The target is a CATRA system-associated protein from Streptomycetaceae.

Target sequence: MAGVDVHVVLTTLENLGGWRMRDDRAWWEVGTALDELRVAVDRDDRDALRAAHRALAFLTPGGARAEPGPAGIPPHLRAQRDLLLNDLAALAAEEAAGDVRHGDSGR

Starting nanobody, numbered sequentially along the chain: QVQLQESGGGLVQPGGSLRLSCAASGDTVSRYDLGWYRQSPGKQRELVATISHGGVASHVYSVKGRFTISRENAKNAWYLQMNSLKPEDTGVYYCHAYDTRDNNSWGQGTQVTVSS

Here is the predicted structure of the unmutated complex.
Amino acid sequence: MAGVDVHVVLTTLENLGGWRMRDDRAWWEVGTALDELRVAVDRDDRDALRAAHRALAFLTPGGARAEPGPAGIPPHLRAQRDLLLNDLAALAAEEAAGDVRHGDSGR
Amino acid sequence: QVQLQESGGGLVQPGGSLRLSCAASGDTVSRYDLGWYRQSPGKQRELVATISHGGVASHVYSVKGRFTISRENAKNAWYLQMNSLKPEDTGVYYCHAYDTRDNNSWGQGTQVTVSS
């Protein structure tokens, strides 16, 4: 398994596509968390990845912090989510294939 | 409404470099998420790179390490630096801008041709 954080992050990102948020301001906060995930992935920083994922997970609609609403994911955030999914899936596949010989040093 | 104009496309040999520019008018792009897309013959338009309003860049795997998106809010412009070009990078490149009020704004496209 490509670290416990990667699997959990992949699940959250997959679910994000179906989130419905109160308004654009709520999606702005999601955009900030996606930026933090992008930076963490680019730096190969697992502590930052856990922190960014926790920030994103707190925004889940229907939880204690956020009520669901009528606004679906804006297309530009869907694109950012898709790029993160691709990179994290590649990282997970590399770890399953025997780790660090591959792509972990990507910049 | 924001209007977008690409420049910098052309014909280049494999291994060469090009710099694409997108200039915006009619609105300031500092609050926009910006991007570059491309369309190769017989294929759908595909994402190449994005740069968020917070300045965070993302690139598709096929161009990572070779292409770099950047933005220059003071000039109301963003760029795609394209290094180590390959024949498969050939296509029409479109700049793209999005805010939550206006949906998508697209440029007219600029041709990039990498001849083998």
């Amino acid at each position: 398994m490509a670290g416990v954080d990667v699997h959990v992050v992949l699940t959250t990102l997959e679910n994000l596509g179906g989130w419905r948020m109160r308004d654009d301001r709520a999606w702005w906060e999601v955009g900030t968390a996606l930026d933090e995930l992008r930076v963490a992935v680019d730096r190969d920083d697992r502590d930052a990845l856990r922190a960014a994922h926790r920030a994103l997970a707190f925004l889940t609609p229907g939880g204690a912090r956020a009520e669901p609403g009528p606004a679906g994911i804006p297309p530009h955030l869907r694109a950012q989510r898709d790029l993160l999914l691709n990179d994290l899936a590649a990282l997970a596949a590399e770890e399953a294939a025997g780790d660090v010989r591959h792509g972990d040093s990507g910049r | 409404q924001v209007q977008l104009q690409e420049s910098g496309g052309g014909l280049v040999q494999p291994g060469g470099s090009l710099r694409l520019s997108c200039a915006a008018s009619g609105d300031t792009v500092s609050r926009y998420d910006l991007g570059w897309y491309r369309q190769s013959p017989g294929k759908q338009r595909e994402l190449v790179a994005t740069i968020s309003h917070g300045g965070v860049a993302s690139h598709v795997y096929s161009v990572k390490g070779r292409f770099t998106i950047s933005r220059e809010n003071a000039k109301n412009a963003w760029y795609l630096q394209m290094n180590s070009l390959k024949p498969e990078d050939t296509g029409v490149y479109y700049c793209h801008a999005y805010d939550t009020r206006d949906n998508n704004s697209w440029g007219q496209g600029t041709q990039v041709t990498v001849s083998s």

All structures and binding outcomes described here are computed predictions rather than measurements.

If the starting binder is edited by S58Q, it is predicted to bind the target less strongly. S58, in CDR2, hydrogen-bonds to target R38, whereas the glutamine mutant cannot be placed on the target with confidence. Glutamine can also form hydrogen bonds, so its greater length may be the difficulty. The starting design remains the parent, the best design so far and the one from which each mutant is made.

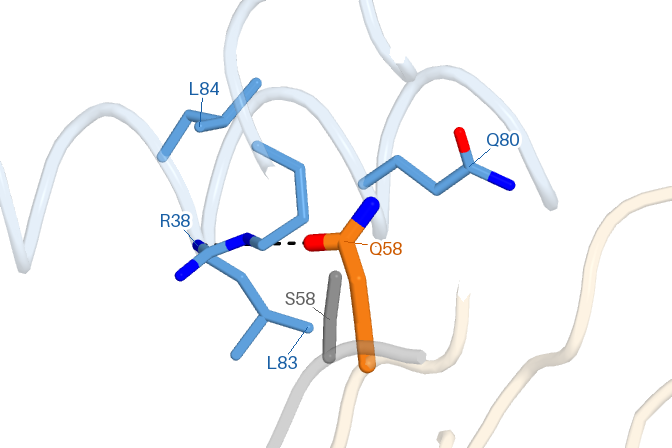
S58Q is shown with target R38, Q80, L83 and L84, with the old side chain gray, the new one orange and target residues blue. Dashes in these pictures mark polar contacts in a single prediction; the description keeps to bonds found in a majority of the models.

When S58L is introduced into the parent, predicted binding declines. Leucine has no polar group to replace the serine hydrogen bond to target R38, and no reliable bound arrangement emerges. A hydrophobic side chain alone appears insufficient here, even with target L83 nearby, and the substitution is dropped.

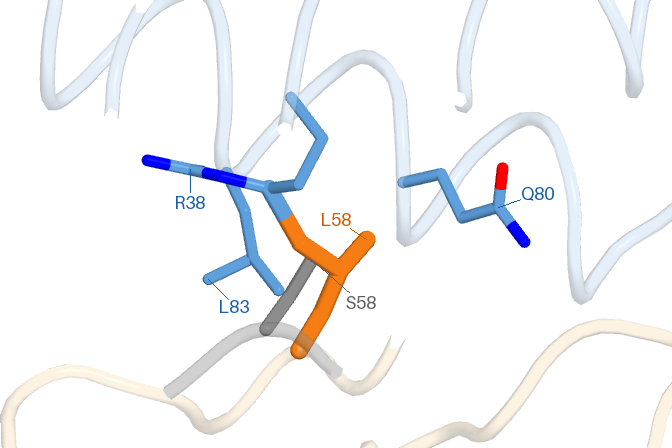
S58L is shown beside target R38, Q80 and L83.

According to the structural model, G54Q increases binding to the target. Both the glycine and the glutamine at this CDR2 position only graze target D35, and framework residue L47 of the binder stops packing against target L83. These contacts do not explain the gain. The G54Q mutant becomes the parent.

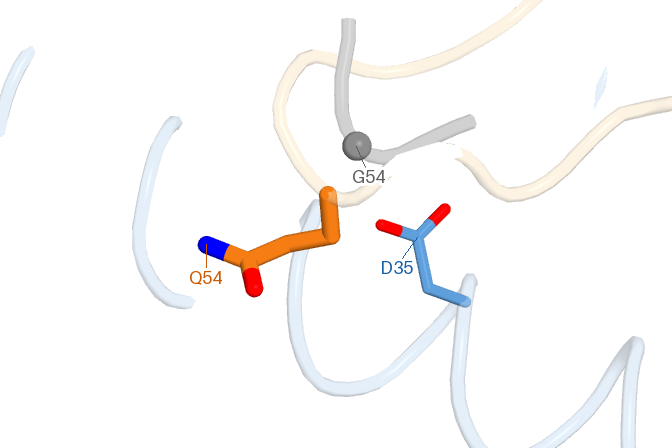
G54Q is shown next to target D35.

Carrying D33E, H53N, H59R and Y98L, the binder is predicted to be greatly impaired in binding relative to the parent. In the parent, D33 of CDR1 hydrogen-bonds to target H76, while in CDR2 H53 rests against target W28 and H59 brushes target L83. Y98 of CDR3 lies against target P74 and H76 and hydrogen-bonds to target D24. The mutant has no dependable placement and is discarded. Removing the rings at 53 and 98 may cost packing, but no single substitution can be blamed.

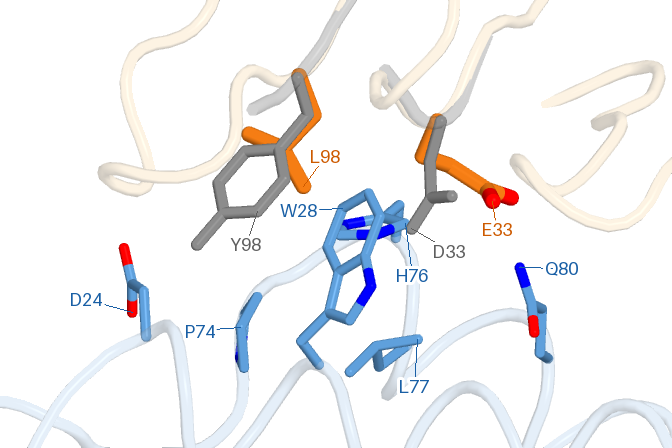
D33E and Y98L are overlaid on the parent's pose, near target D24, W28, P74 and H76.

As a result of S52D, much of the predicted affinity is lost. S52 in CDR2 hydrogen-bonds to target D35, and the aspartate mutant yields no convincing complex. The substitution replaces a hydrogen-bond donor with a negative charge facing another carboxylate, so repulsion is a likely cause. S52 is retained.

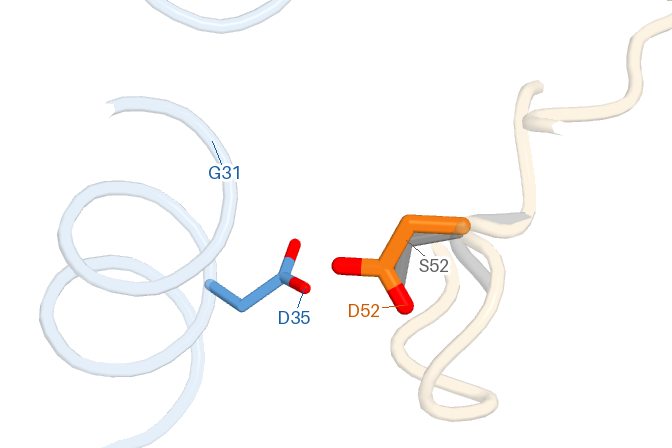
S52D is overlaid on the parent's pose, beside target G31 and D35.

If the parent is edited by Y32L, it is expected to bind about as strongly. Y32 in CDR1 makes only glancing contact with target W28, and leucine makes no consistent target contact. The hydrogen bond from binder Y98 to target D24 also disappears, suggesting that neither it nor the ring at 32 contributes much. The parent is unchanged.

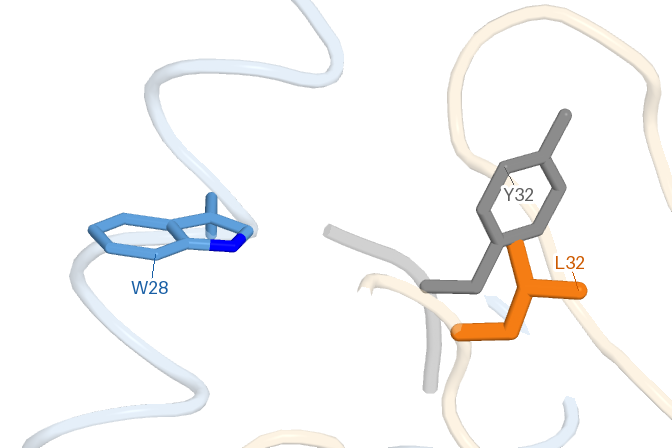
Y32L is shown with target W28.

When S58N is introduced, predicted binding improves. In the current parent, S58 only skims target R38, Q80 and L83, whereas asparagine hydrogen-bonds to R38 and packs against both R38 and L83. Its short amide seems to combine suitable reach with the polarity that leucine lacks. Glutamine, tried before G54Q was present, may carry the same group too far out. S58N joins G54Q in the parent.

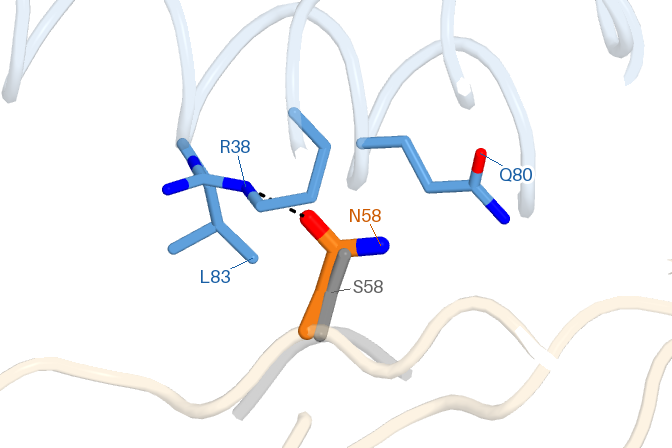
S58N is shown among target R38, Q80 and L83.

According to the model, the combination of T50L, H53W, Y98F and D99R greatly increases binding. In CDR2, L50 packs against target H76 and Q80, where threonine scarcely reached Q80. W53 keeps the contact with target W28, and F98 keeps those with target P74 and H76. In CDR3, R99 just brushes target W28, where aspartate had no consistent contact.

Elsewhere in that loop, binder T100 leaves target W28, while binder R101 gains a salt bridge and a backbone hydrogen bond to target D24, along with a hydrogen bond to the backbone of target G72. Added packing and a better seated CDR3 plausibly both contribute, although this mutant does not separate the substitutions. All four are carried forward.

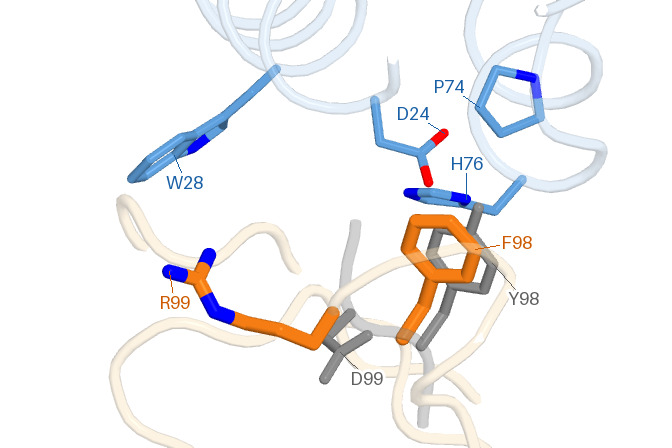
Y98F and D99R are shown with target D24, W28, P74 and H76.

Carrying S52R, the binder is impaired in predicted binding relative to this new parent. Arginine exchanges the serine hydrogen bond to target D35 for a salt bridge, bonds to the backbone of target G31, and lies against target G31, D35, L77 and Q80. Although some packing is gained nearby, binder Q54 and N58 lose their hydrogen bonds to target D35 and R38 respectively, and binder L50 leaves target Q80. The bulky side chain appears to gain its contacts at its neighbors' expense, and it is not kept.

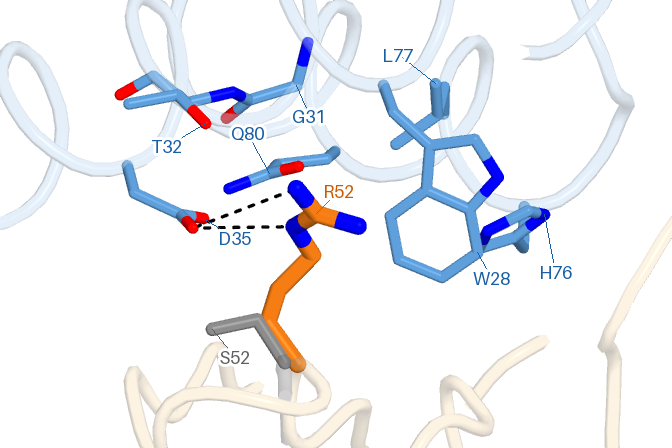
S52R is shown among target G31, D35, L77 and Q80.

As a result of S52I, computed affinity falls sharply. Isoleucine cannot reproduce the serine hydrogen bond to target D35, and the model finds no trustworthy binding geometry. Together with the aspartate and arginine mutants, this suggests that the site suits a small hydrogen-bond donor. The parent keeps serine.

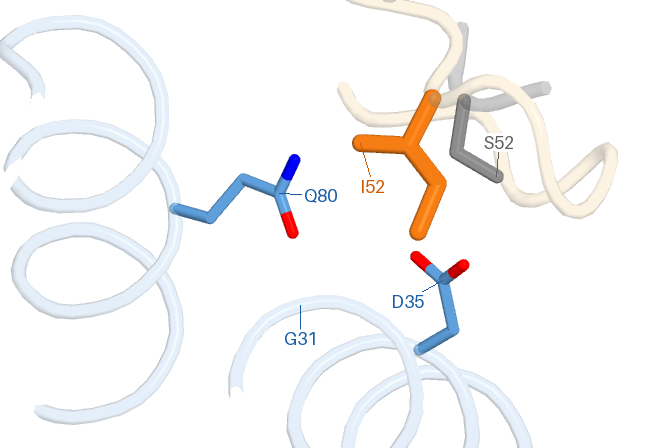
S52I is overlaid on the parent's pose, near target G31, D35 and Q80.

If the binder is edited by R31S, it is predicted to bind about as well as the parent. Arginine and serine at this CDR1 position both sit at the fringe of target W28, and added packing of binder R101 against target D24 brings no clear benefit. The positive charge at 31 seems dispensable, but the substitution is not adopted.

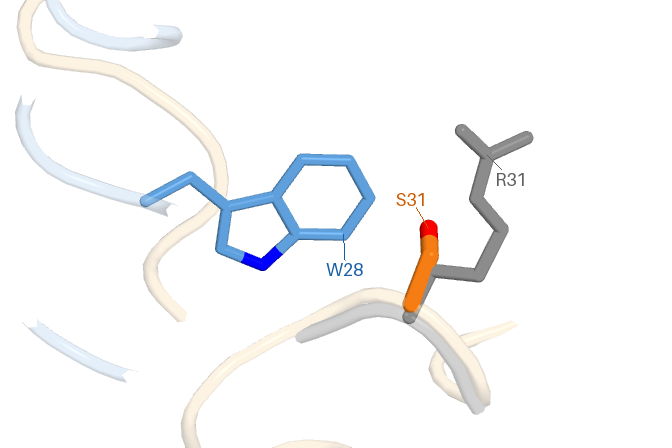
R31S is shown beside target W28.

When L50S is introduced into the parent, modelled binding declines. Leucine packs against target H76 and Q80, whereas the smaller, polar serine hardly reaches Q80. This isolated change supports a contribution from nonpolar bulk at position 50, and L50 stays.

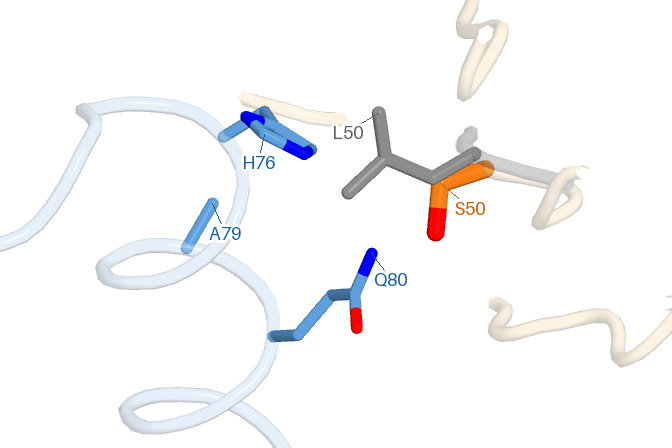
L50S is shown with target H76, A79 and Q80.

According to the structural model, D33R greatly decreases binding. D33 both hydrogen-bonds to and packs against target H76. Arginine keeps the packing but loses that bond, instead touching target L77, forming a salt bridge with target D35 and hydrogen-bonding to target Q80. Despite some new packing elsewhere, binder L50, Q54 and N58 lose interactions with target Q80, D35 and L83 respectively. The new salt bridge apparently cannot offset the lost H76 bond and the disturbance to CDR2, so D33 is retained.

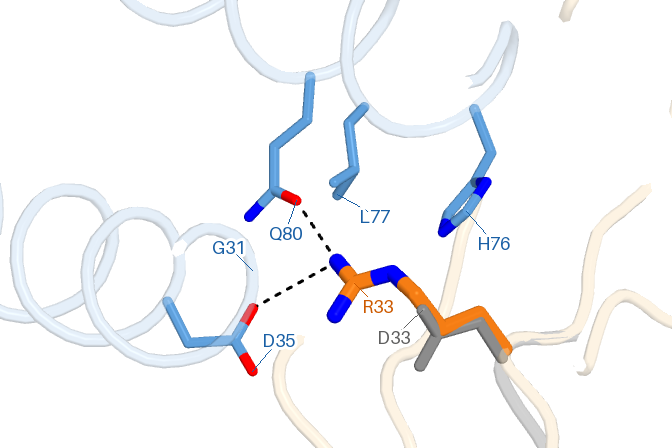
D33R is shown among target D35, H76, L77 and Q80.

Carrying V56N, the binder is expected to bind far more weakly than the parent. V56 in CDR2 nestles against target D35, R38 and V39, while asparagine retains only D35. Binder Q54 also loses its hydrogen bond to target D35, and a new salt bridge from binder framework K64 to target D87 does not compensate. Valine probably suits the nonpolar surface formed by target V39 and the aliphatic parts of its charged neighbors, and it remains in place.

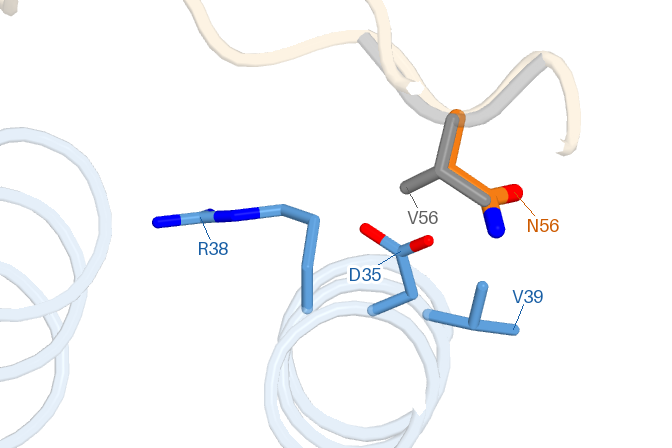
V56N is shown against target D35, R38 and V39.

As a result of L50T, S52G, V56D and N58I together, predicted affinity is greatly reduced. These CDR2 substitutions replace the side chains that pack against target H76, Q80 and V39 and those that hydrogen-bond to target D35 and R38. No well-defined complex is obtained. An aspartate at 56 could also repel target D35, but the individual effects cannot be separated, and the set is rejected.

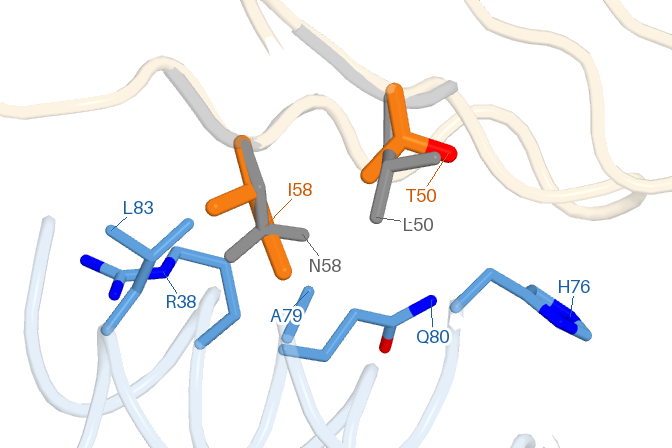
N58I and L50T are overlaid on the parent's pose, with target R38, H76, Q80 and L83.

If the parent is edited by N58G, it is predicted to bind less strongly. Glycine gives up the hydrogen bond to target R38 and keeps only marginal contact with target R38 and L83. Binder L47, L50 and K64 gain interactions with target L83, A79 and D87 respectively, but these seem not to replace what the amide provides. N58 is kept.

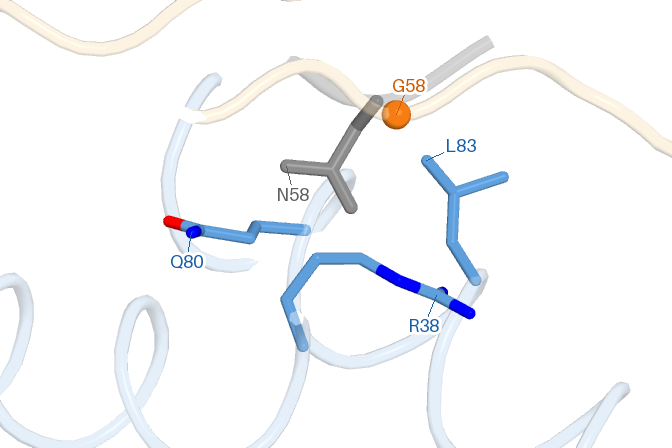
N58G is shown near target R38, Q80 and L83.

When R99L is introduced, predicted binding holds roughly steady. Where arginine only grazes target W28, leucine packs against it and adds a hydrogen bond through its own backbone. The closer contact brings no evident advantage, and a positive charge at 99 appears unnecessary. The parent retains R99.

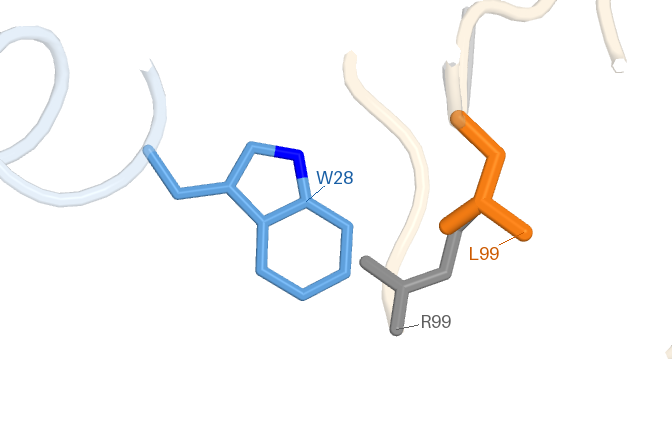
R99L is shown next to target W28.

According to the model, R31K leaves binding essentially unaffected. Lysine preserves both the charge and the faint contact with target W28. As with serine, the result suggests a peripheral, tolerant position, and the substitution is not carried forward.

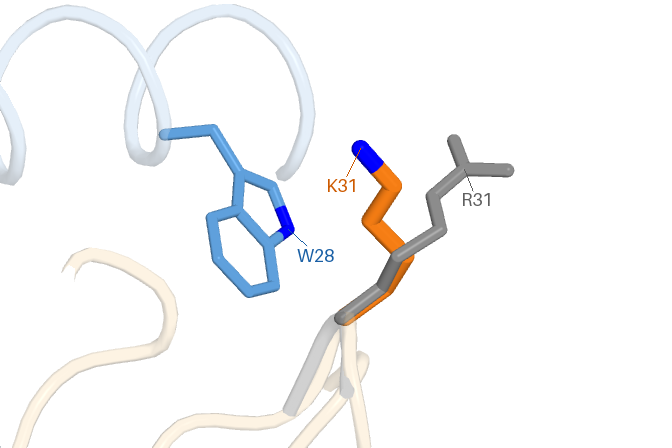
R31K is shown with target W28.

Carrying D33K, S52Q, V56L and R99T, the binder is severely impaired in predicted binding. In the parent, D33 and S52 hydrogen-bond to target H76 and D35 respectively, V56 fits against target D35, R38 and V39, and R99 lies at the edge of target W28. The mutant cannot be positioned reliably and is set aside. Earlier single substitutions make the changes at 33, 52 and 56 likelier causes than R99T, though none is isolated here.

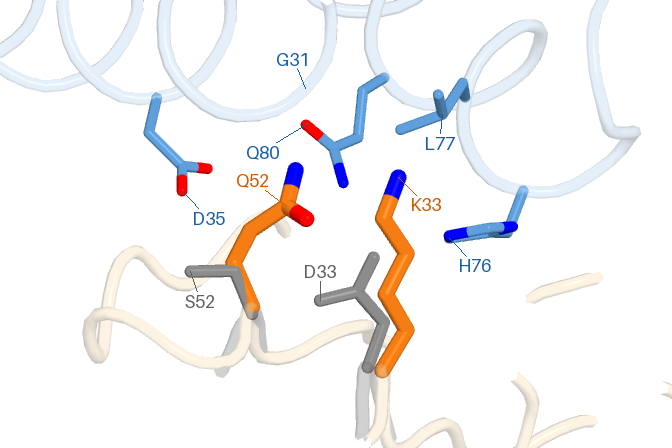
D33K and S52Q are overlaid on the parent's pose, near target D35, H76, L77 and Q80.

The best design overall carries T50L, H53W, G54Q, S58N, Y98F and D99R. It is predicted to bind far more strongly than the starting nanobody, and its interface is modelled with confidence.

Final sequence: QVQLQESGGGLVQPGGSLRLSCAASGDTVSRYDLGWYRQSPGKQRELVALISWQGVANHVYSVKGRFTISRENAKNAWYLQMNSLKPEDTGVYYCHAFRTRDNNSWGQGTQVTVSS

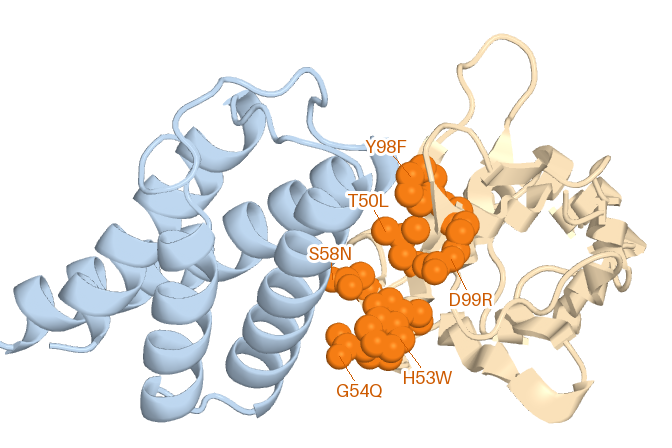
The whole final complex is shown with the target pale blue, the binder pale orange and the side chains that differ from the start as orange spheres.

Against this target, the predictions favor a closely fitted CDR2. It needs a small hydrogen-bond donor, S52, facing target D35, and a compact nonpolar residue, V56, against target D35, R38 and V39. A short amide, N58, suits target R38 and L83, and the nonpolar bulk of L50 suits target H76 and Q80. Glutamine is preferred to glycine at 54 and hydrogen-bonds to target D35 in the final complex. In CDR1, the short acidic D33 is the favored partner for target H76.

The best model also places aromatic W53 against target W28 and aromatic F98 against target P74 and H76, with binder R101 pairing with target D24. These features are less firmly established, because none was tested alone. Binder positions 31, 32 and 99 tolerate the single substitutions tried.

The predictions disfavor acidic, bulky or hydrophobic replacements at binder position 52, charge reversal at 33, serine at 50, asparagine at 56, and a longer, nonpolar or absent side chain at 58. They also argue against reaching for target D35 with arginine from position 33 or 52, where the salt bridge forms but neighboring contacts are lost and predicted binding falls.